The target is a DUF3283 family protein from Vibrio, possibly a single domain of it.

Target sequence: MSINLSTLPANEKNKIELDKQASFLVWKLREAKAGPDEIDQQADKIRDEDERASFLESVAKYKRVMGVA

Starting antibody Fv, numbered sequentially along each chain: VH: EVKLEESGGGLVQAGGSMKLSCVASGFPFSKSYMNWVRQSPEKGLEWVAEIRSKIANYATHYAESVKGRFSISRDDSRSTVYLQMNNLRAEDTGIYYCTRLSNSSGEKKTYWGQGTSVTVSS VL: DIVLTQSPASLAVSPGQRATISCRPSESVSENGRNFLNWFQQKPGQPPKLLIYAASNLASGVPARFTGSGSGTDFSLNIHPMEEDDIAMYFCQQRFDKPLTFGGGTKLEIK

Backbone model:
Amino acid sequence: MSINLSTLPANEKNKIELDKQASFLVWKLREAKAGPDEIDQQADKIRDEDERASFLESVAKYKRVMGVA
Amino acid sequence: EVKLEESGGGLVQAGGSMKLSCVASGFPFSKSYMNWVRQSPEKGLEWVAEIRSKIANYATHYAESVKGRFSISRDDSRSTVYLQMNNLRAEDTGIYYCTRLSNSSGEKKTYWGQGTSVTVSS
Amino acid sequence: DIVLTQSPASLAVSPGQRATISCRPSESVSENGRNFLNWFQQKPGQPPKLLIYAASNLASGVPARFTGSGSGTDFSLNIHPMEEDDIAMYFCQQRFDKPLTFGGGTKLEIK
Repeated sequence: MSINLSTLPANEKNKIELDKQASFLVWKLREAKAGPDEIDQQADKIRDEDERASFLESVAKYKRVMGVA
Repeated sequence: EVKLEESGGGLVQAGGSMKLSCVASGFPFSKSYMNWVRQSPEKGLEWVAEIRSKIANYATHYAESVKGRFSISRDDSRSTVYLQMNNLRAEDTGIYYCTRLSNSSGEKKTYWGQGTSVTVSS
Repeated sequence: DIVLTQSPASLAVSPGQRATISCRPSESVSENGRNFLNWFQQKPGQPPKLLIYAASNLASGVPARFTGSGSGTDFSLNIHPMEEDDIAMYFCQQRFDKPLTFGGGTKLEIK
């Protein structure tokens, strides 16, 4: 990680980790190692609305980047 | 300016049906989870239903007291959320608010309409 | 379901004095140092208005005389100094678990 996480507010640290999780999830979707229902399942575990929205935006971003429908 | 305008309420006999509408403007409606919350003197504020955004597959959730009788839906092209209410009961009487609720660690505004009154007569 | 017990049900406070409203969830609504509890104000004929989010943060446009505190199963809303504009119903609300639930409300009046 090129960003020093120890100096960021907790909310920003969480969003960075969620972006990584979104990238990995979309990679799994592309490789047929996970089904599309996992998007909502992972989103449901995120209680904070801002963090959940950030995760879903990251999923949409990585779907475009990786060519996943 | 954010605006949520409910319509479709009124008087209905028990066992009847009614469909509420809520037209939204002034915020990113298609990215928002939308809710119906009702209020009565007897039960206070009571969450009724949620519909999620397109990226969340438009998933829906219902309070146990309305499950099987109510159906929430949305039309993102019209920025409108709906509540179809079937087999209405006296305990469904109240003011129904269309709302965008917040559960955020950072500031997010909640948005509420003025409400539409539903009276179920027996 | 998480039940939110508010006390008192009704409270009369002289202008300039302090009003304190309690909200006690039936189970913790906190996780990882975060509180999933909001406070709403409702004036007659109006929808609820957000006052406090995440237990202690003022919503936009809310005056600093409103203060939220607490964690877990014990939360407070404090109003000081009390003003006539603060006459309203006050509700706590949790969004920690489904279904989301509201407290029964506290009616705040001028003494």

All structures and outcomes here are computed predictions, and none has been tested by experiment.

## Trial 1: VH K108

Judged against the starting design, VH K108→L confers greatly diminished predicted binding. The lysine, in CDR-H3, forms a salt bridge with target D50, which leucine cannot do. Putting a hydrophobic group beside a carboxylate may be part of the cost, but the variant cannot be placed reliably on the target, so the cause is uncertain.

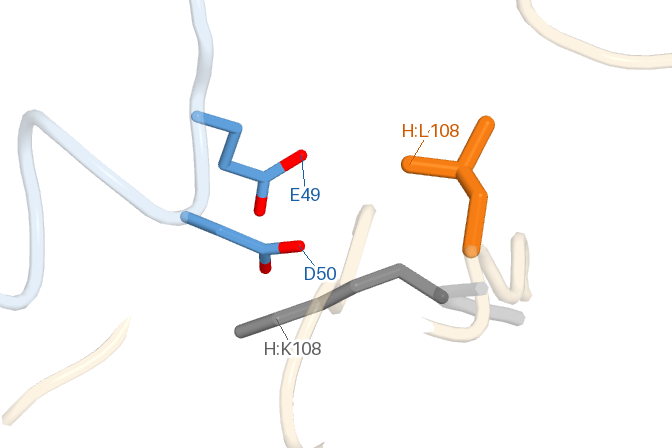
VH K108→L laid onto the earlier pose near target E49 and D50, with the old side chain gray, the new one orange and target residues blue. Dashes in these pictures mark polar contacts in a single prediction; the text counts only contacts that most of the models share.

## Trial 2: VH N103; VL E31, F96, D97

With VH N103→D, VL E31→D, VL F96→L and VL D97→N together, predicted binding holds. The pose shifts, and all three VL positions let go of target R47. VH D103 forms a salt bridge with it instead and keeps a backbone hydrogen bond to target E49, though it lies close to the like charge of target D48. VL D31 pairs with target K45.

The bridges from VH K108 to target D50 and VL R34 to target E51 disappear, while VH I55 gains contact with target A53 and E57. Gains and losses seem to cancel, and the parent sequence stays.

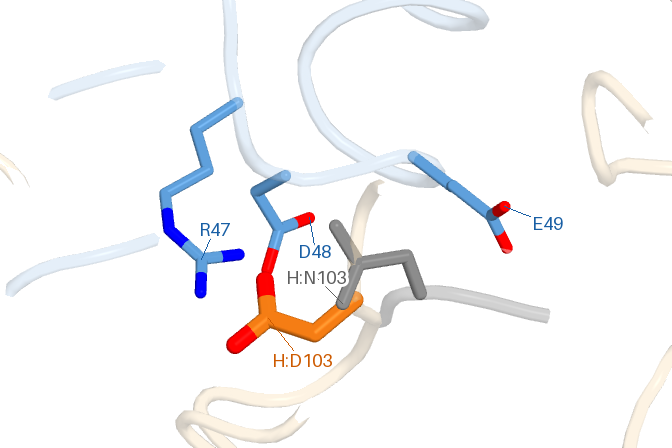
VH N103→D with target R47, D48 and E49.

## Trial 3: VH N57, R100, N103; VL R34

Binding is modelled for VH N57→F, VH R100→Y, VH N103→R and VL R34→K, which together hurt it badly. In the parent, VH N57 grazes target P36, VH R100 has no stable partner, VH N103 hydrogen-bonds through the backbone to target E49, and VL R34 pairs with target E51. The three VH substitutions add bulk or aromatic rings that may be hard to accommodate, but no dependable pose emerges and none can be singled out.

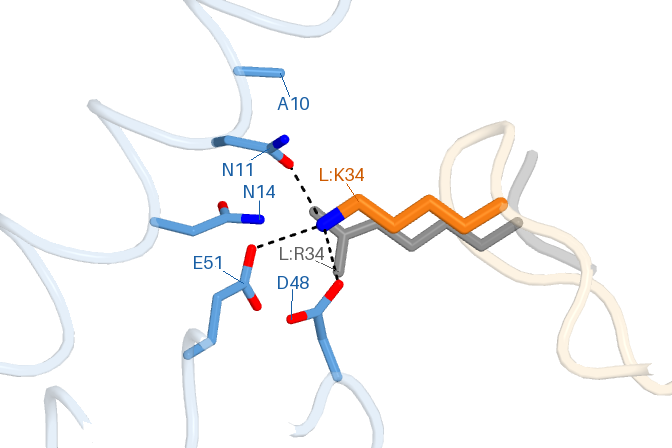
VL R34→K with target N14, D48 and E51.

## Trial 4: VL F96

Predicted binding, given VL F96→V, stays level. The phenylalanine in CDR-L3 lies against target R47 and makes a backbone hydrogen bond to it. Valine only brushes target K45, and neighbouring VL D97 loses its salt bridge to target R47. These contacts look useful, yet they appear dispensable here. The parent sequence is kept.

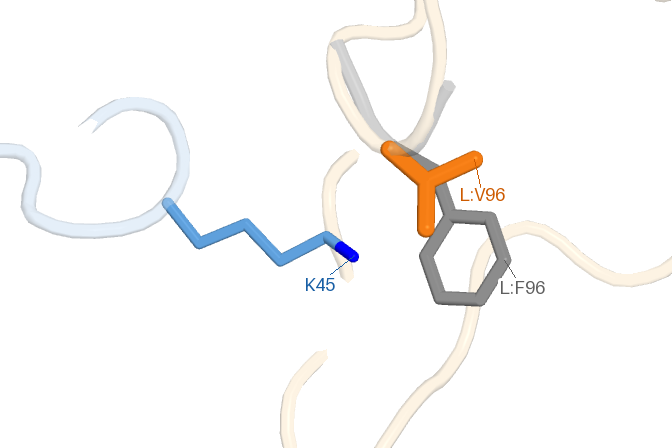
VL F96→V near target K45, with the old binder laid onto the new pose.

## Trial 5: VH I55

Judged against the parent sequence, VH I55→P confers diminished predicted binding. The isoleucine in CDR-H2 rests on target L56 and A60, a hydrophobic patch on a helix. Proline offers less reach and restricts the backbone, so it could both uncover the patch and distort the loop. The variant's placement is too uncertain to tell these effects apart.

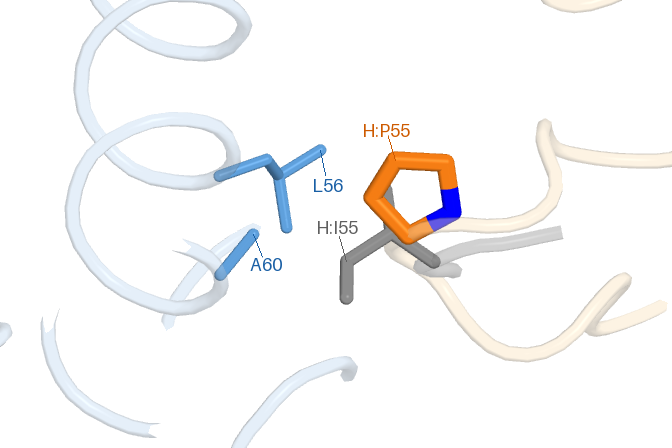
VH I55→P with target L56 and A60.

## Trial 6: VH S53

For VH S53→V, predicted binding improves greatly. The serine has no lasting contact with the target, and valine makes only a glancing one with target L56, while nearby VH A56 now settles against target D40. So little new contact hardly explains so large a gain. Perhaps the β-branched, nonpolar side chain steadies CDR-H2 in a shape that suits the helical surface. This variant becomes the parent sequence.

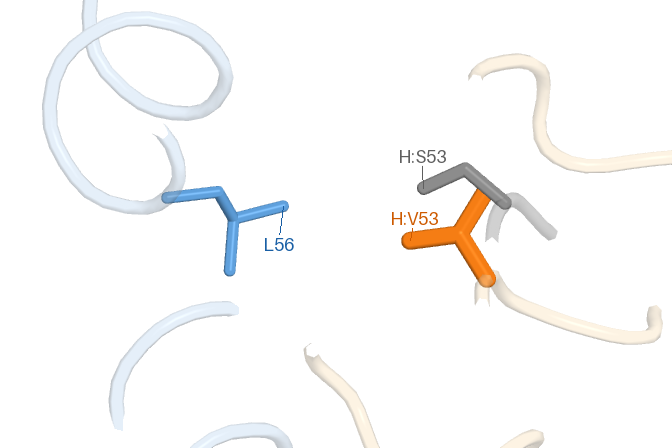
VH S53→V with target L56.

## Trial 7: VH Y33; VL F36

Binding is computed for VH Y33→L with VL F36→Y, a pair that hurts it severely. The CDR-H1 tyrosine lies against target R52 and L56, whereas leucine scarcely reaches the arginine. VL Y36 stays against target R47, as the phenylalanine did. VH A56 loses target D40, VH K108 loses target D50, and VH R52 comes close to the like charge of target R52.

A flat ring suits both an arginine and a leucine as neighbours, so its loss at VH 33 is the likelier cause, although the two substitutions are not separated.

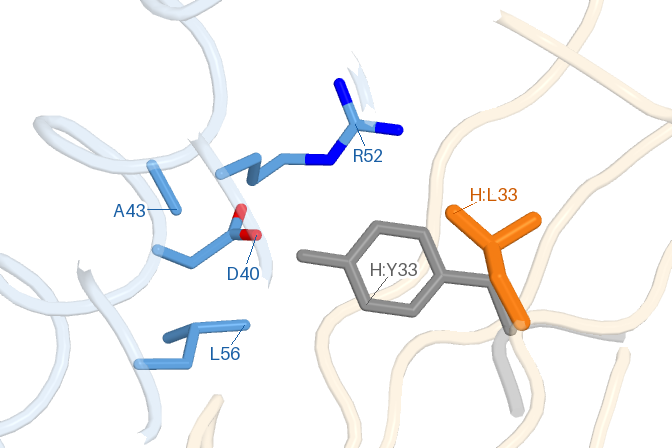
VH Y33→L with target D40, A43, R52 and L56.

## Trial 8: VH A56, S102; VL F36, F96

Given VH A56→V, VH S102→A, VL F36→Y and VL F96→L, predicted binding drops. VH V56 adds target I39 to its contact with target D40, but VH A59 loses that aspartate. VH A102 can only rest against target E49, where serine made a hydrogen bond. VL Y36 keeps its contact with target R47, and VL L96 retains just the backbone bond to it.

CDR-H3 also trades partners: VH S104 and S105 gain hydrogen bonds to target D50 and D48, while VH N103 and K108 lose their links to target E49 and D50. The new contacts apparently fail to repay the losses.

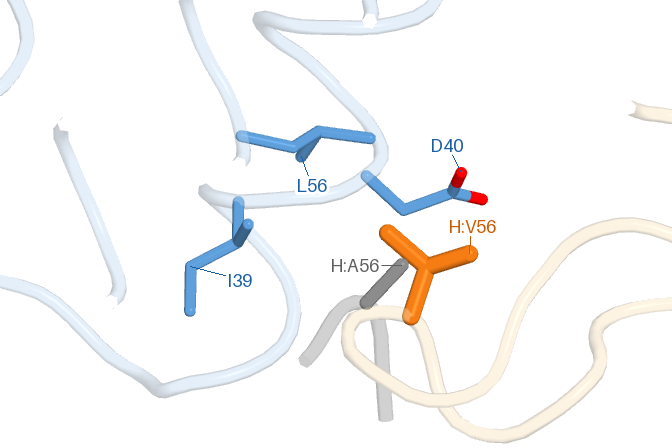
VH A56→V with target I39, D40 and L56.

## Trial 9: VH Y33, S102; VL R34, D97

Against the parent sequence, VH Y33→I, VH S102→L, VL R34→E and VL D97→R confer sharply diminished predicted binding. The antibody adopts a different pose. VH I33 leaves target R52 and L56, and VH L102 has no replacement for the hydrogen bond to target E49. VL E34 loses the salt bridges to target D48 and E51, and VL R97 loses the one to target R47.

Both charge reversals would turn attraction into repulsion in the old pose, which plausibly drives the move, though the missing ring and hydroxyl may contribute.

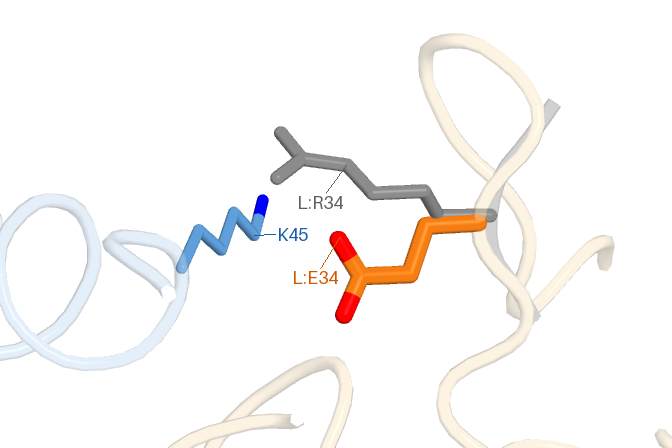
VL R34→E near target K45, with the old binder laid onto the new pose.

## Trial 10: VL E31, R95, F96, K98

With VL E31→Q, R95→N, F96→E and K98→N combined, predicted binding worsens greatly. In the parent, VL E31, R95 and K98 form salt bridges with target R47, E49 and D44 respectively, and VL F96 lies along target R47. The variant has no trustworthy pose. Neutralizing those charges while adding a carboxylate near an acidic loop probably spoils the electrostatic match, but the blame cannot be divided.

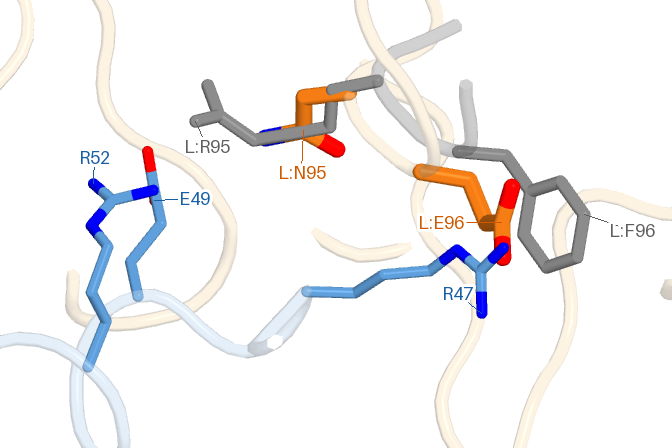
VL F96→E and R95→N laid onto the earlier pose, with target R47, E49 and R52.

## Trial 11: VH L101, K109

Binding is modelled for VH L101→F with VH K109→R, and the pair hurts it. Phenylalanine, like leucine, only skims target E49. VH R109 forms a salt bridge with target D50 that the lysine did not make, but VH K108 loses its own bridge to the same residue. One partner simply replaces another, and the contacts leave the decline unexplained.

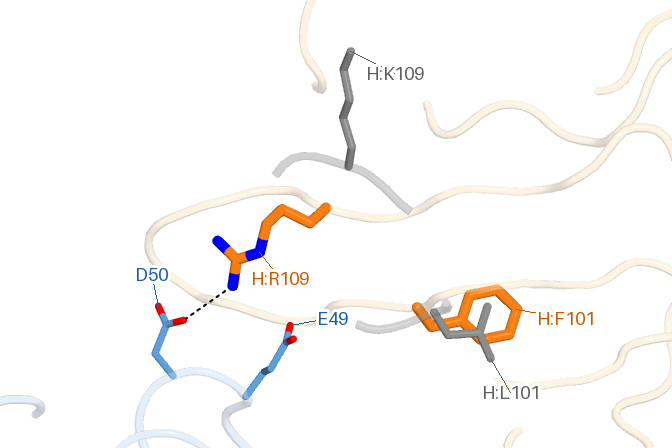
VH K109→R and L101→F with target E49 and D50.

## Trial 12: VH N103

Predicted binding, given VH N103→S, drops. Both residues make a backbone hydrogen bond to target E49, so the contacts offer no explanation. Asparagine may support the CDR-H3 conformation better among these particular neighbours. The parent sequence is unchanged.

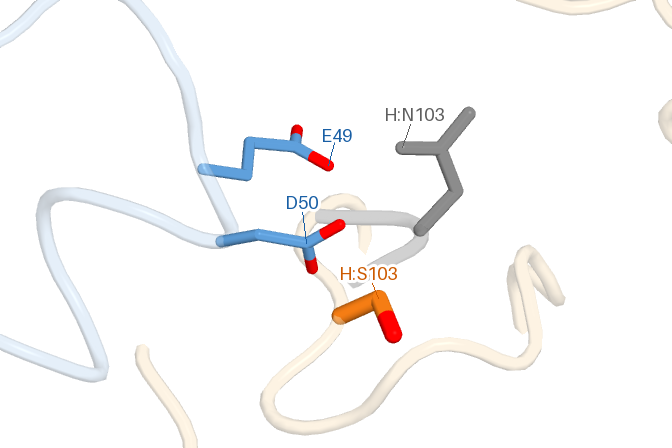
VH N103→S with target E49 and D50.

## Trial 13: VH Y33; VL R34

Judged against the parent sequence, VH Y33→F with VL R34→K confers improved predicted binding. VH F33 still covers target R52 and L56, suggesting that the ring matters more than the hydroxyl. VL K34 preserves the salt bridges to target D48 and E51 and also lies snugly against D48. VH R52 gains close contact with target D44, though it also approaches target R52.

Each substitution keeps the essential chemistry and may refine the fit. Neither can take the credit alone, and both are carried forward.

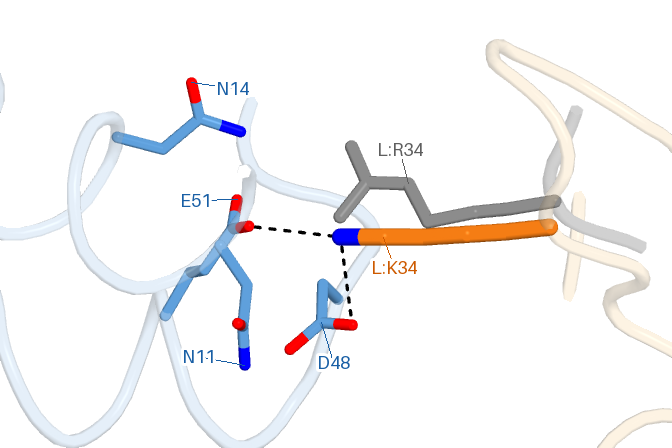
VL R34→K with target N14, D48 and E51.

## Trial 14: VH R52, S105

For VH R52→M with VH S105→A, predicted binding holds. Methionine stays against target D40 and D44, giving up the arginine's salt bridges to them but also its proximity to target R52. VH A105 gains a backbone hydrogen bond to target D50. VH N57 switches from target D37 to P36 and D40, VH H61 loses target D40, and VH E50 now sits near the like charge of target D44.

The arginine's attractions may have been partly offset by repulsion, making its charge expendable. Neither substitution is retained.

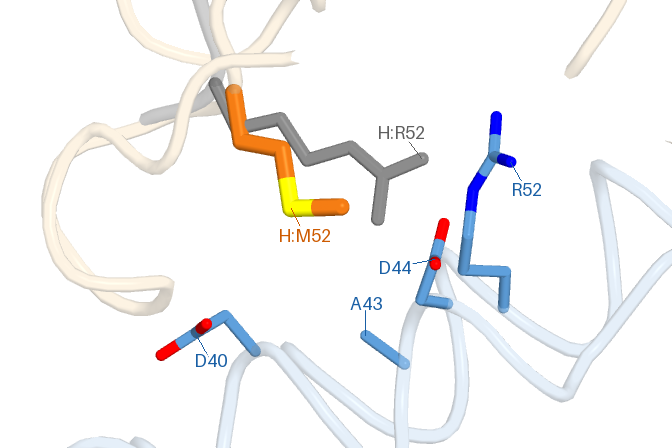
VH R52→M with target D40, A43, D44 and R52.

## Trial 15: VH F33, S102, T110; VL F36

Binding is computed for VH F33→Y, VH S102→F, VH T110→D and VL F36→W, which together hurt it. The restored tyrosine adds a hydrogen bond to target R52, and VL W36 spans target R47 and D48. VH F102 remains at the fringe of target E49, and VH D110 makes no stable contact. VH R100 gains a salt bridge to target E49, while VH R52 loosens against target D44 and VH N57 leaves target D37.

The contacts do not clearly account for the decline. An unpaired ring and an extra negative charge near an acidic surface are possible costs.

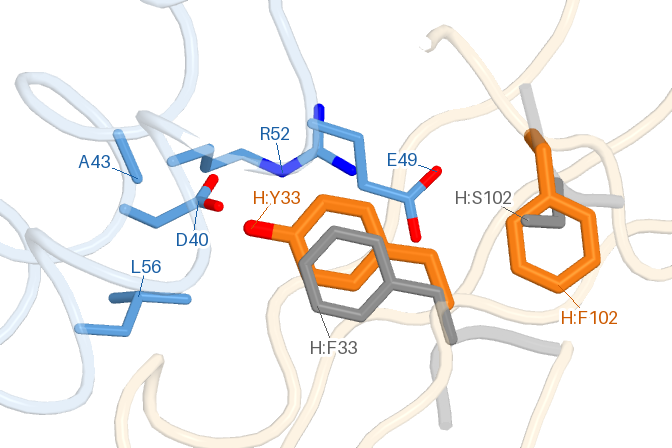
VH F33→Y and S102→F with target E49, R52 and L56.

## Trial 16: VH R52, L101, N103; VL L100

Given VH R52→F, VH L101→Q, VH N103→S and VL L100→Y, predicted binding rises. VH F52 trades the salt bridges to target D40 and D44 for close contact with target A43, D44 and R52. A ring now adjoins the target arginine where a like charge stood, and VH F33 extends its contacts to target E49 and A53. VH S103 adds another hydrogen bond to target E49, while VH Q101 and VL Y100 only graze target E49 and R52 respectively.

Aromatic enclosure of target R52 may outweigh the lost polar contacts and the approach of VH E50 to target D44, though no substitution is isolated. Since VH N103→S was unfavorable alone, it either depends on context or is carried by the others. All four are kept.

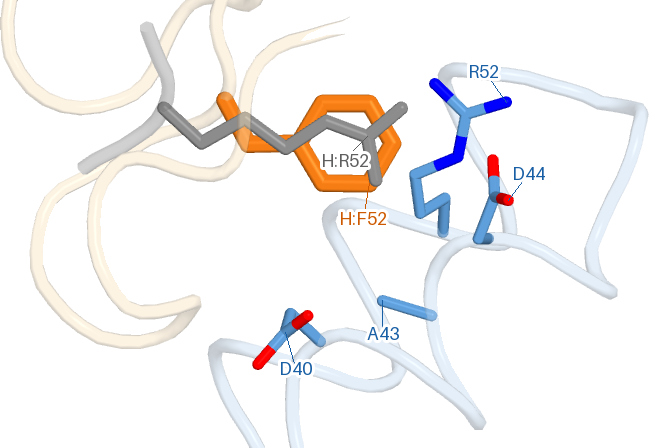
VH R52→F with target D40, A43, D44 and R52.

## The resulting design

The best design carries VH Y33→F, R52→F, S53→V, L101→Q and N103→S, with VL R34→K and L100→Y. Its interface is modelled with confidence, and its predicted binding is far better than that of the starting design.

Final sequence: VH: EVKLEESGGGLVQAGGSMKLSCVASGFPFSKSFMNWVRQSPEKGLEWVAEIFVKIANYATHYAESVKGRFSISRDDSRSTVYLQMNNLRAEDTGIYYCTRQSSSSGEKKTYWGQGTSVTVSS VL: DIVLTQSPASLAVSPGQRATISCRPSESVSENGKNFLNWFQQKPGQPPKLLIYAASNLASGVPARFTGSGSGTDFSLNIHPMEEDDIAMYFCQQRFDKPYTFGGGTKLEIK

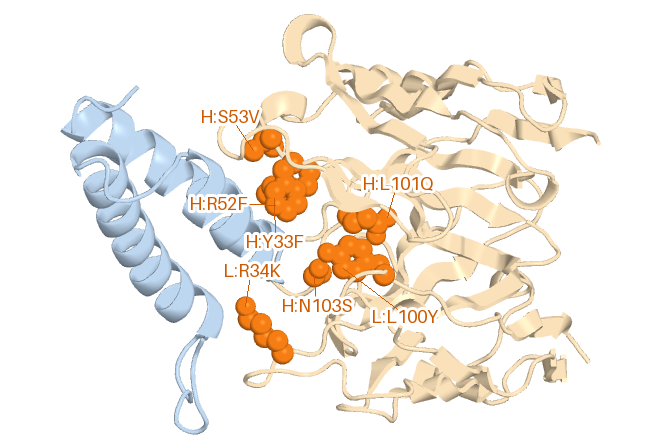
The final complex, with the target pale blue, the binder pale orange and side chains that differ from the start shown as orange spheres.

## What the target wants

On the target's helical surface, the predictions favor aromatic and aliphatic side chains. Rings at VH 33 and 52 flank target R52, and VH I55 covers target L56, V59, A60 and K63. Valine at VH 53 gives the clearest predicted gain from a single substitution, despite little direct contact. VH A56, N57 and A59 fit around target D40.

Around the target's charged loop, the predictions favor complementary charges and small hydrogen-bonding groups. VL K34 pairs with target D48 and E51, VL R95 with E49, and VL K98 with D44, while the serines at VH 102 to 105 bond to target D48, E49 and D50. Target R47 is met by acidic VL E31 and D97 and aromatic VL F36 and F96, although VL 96 tolerates valine.

The predictions argue against proline at VH 55 and leucine at VH 108, even though the final design shows no salt bridge from VH K108. Combinations that remove the ring at VH 33, reverse the VL charges or neutralize several at once also fare badly. Salt bridges alone are a poor guide, since some can be surrendered at no net predicted cost.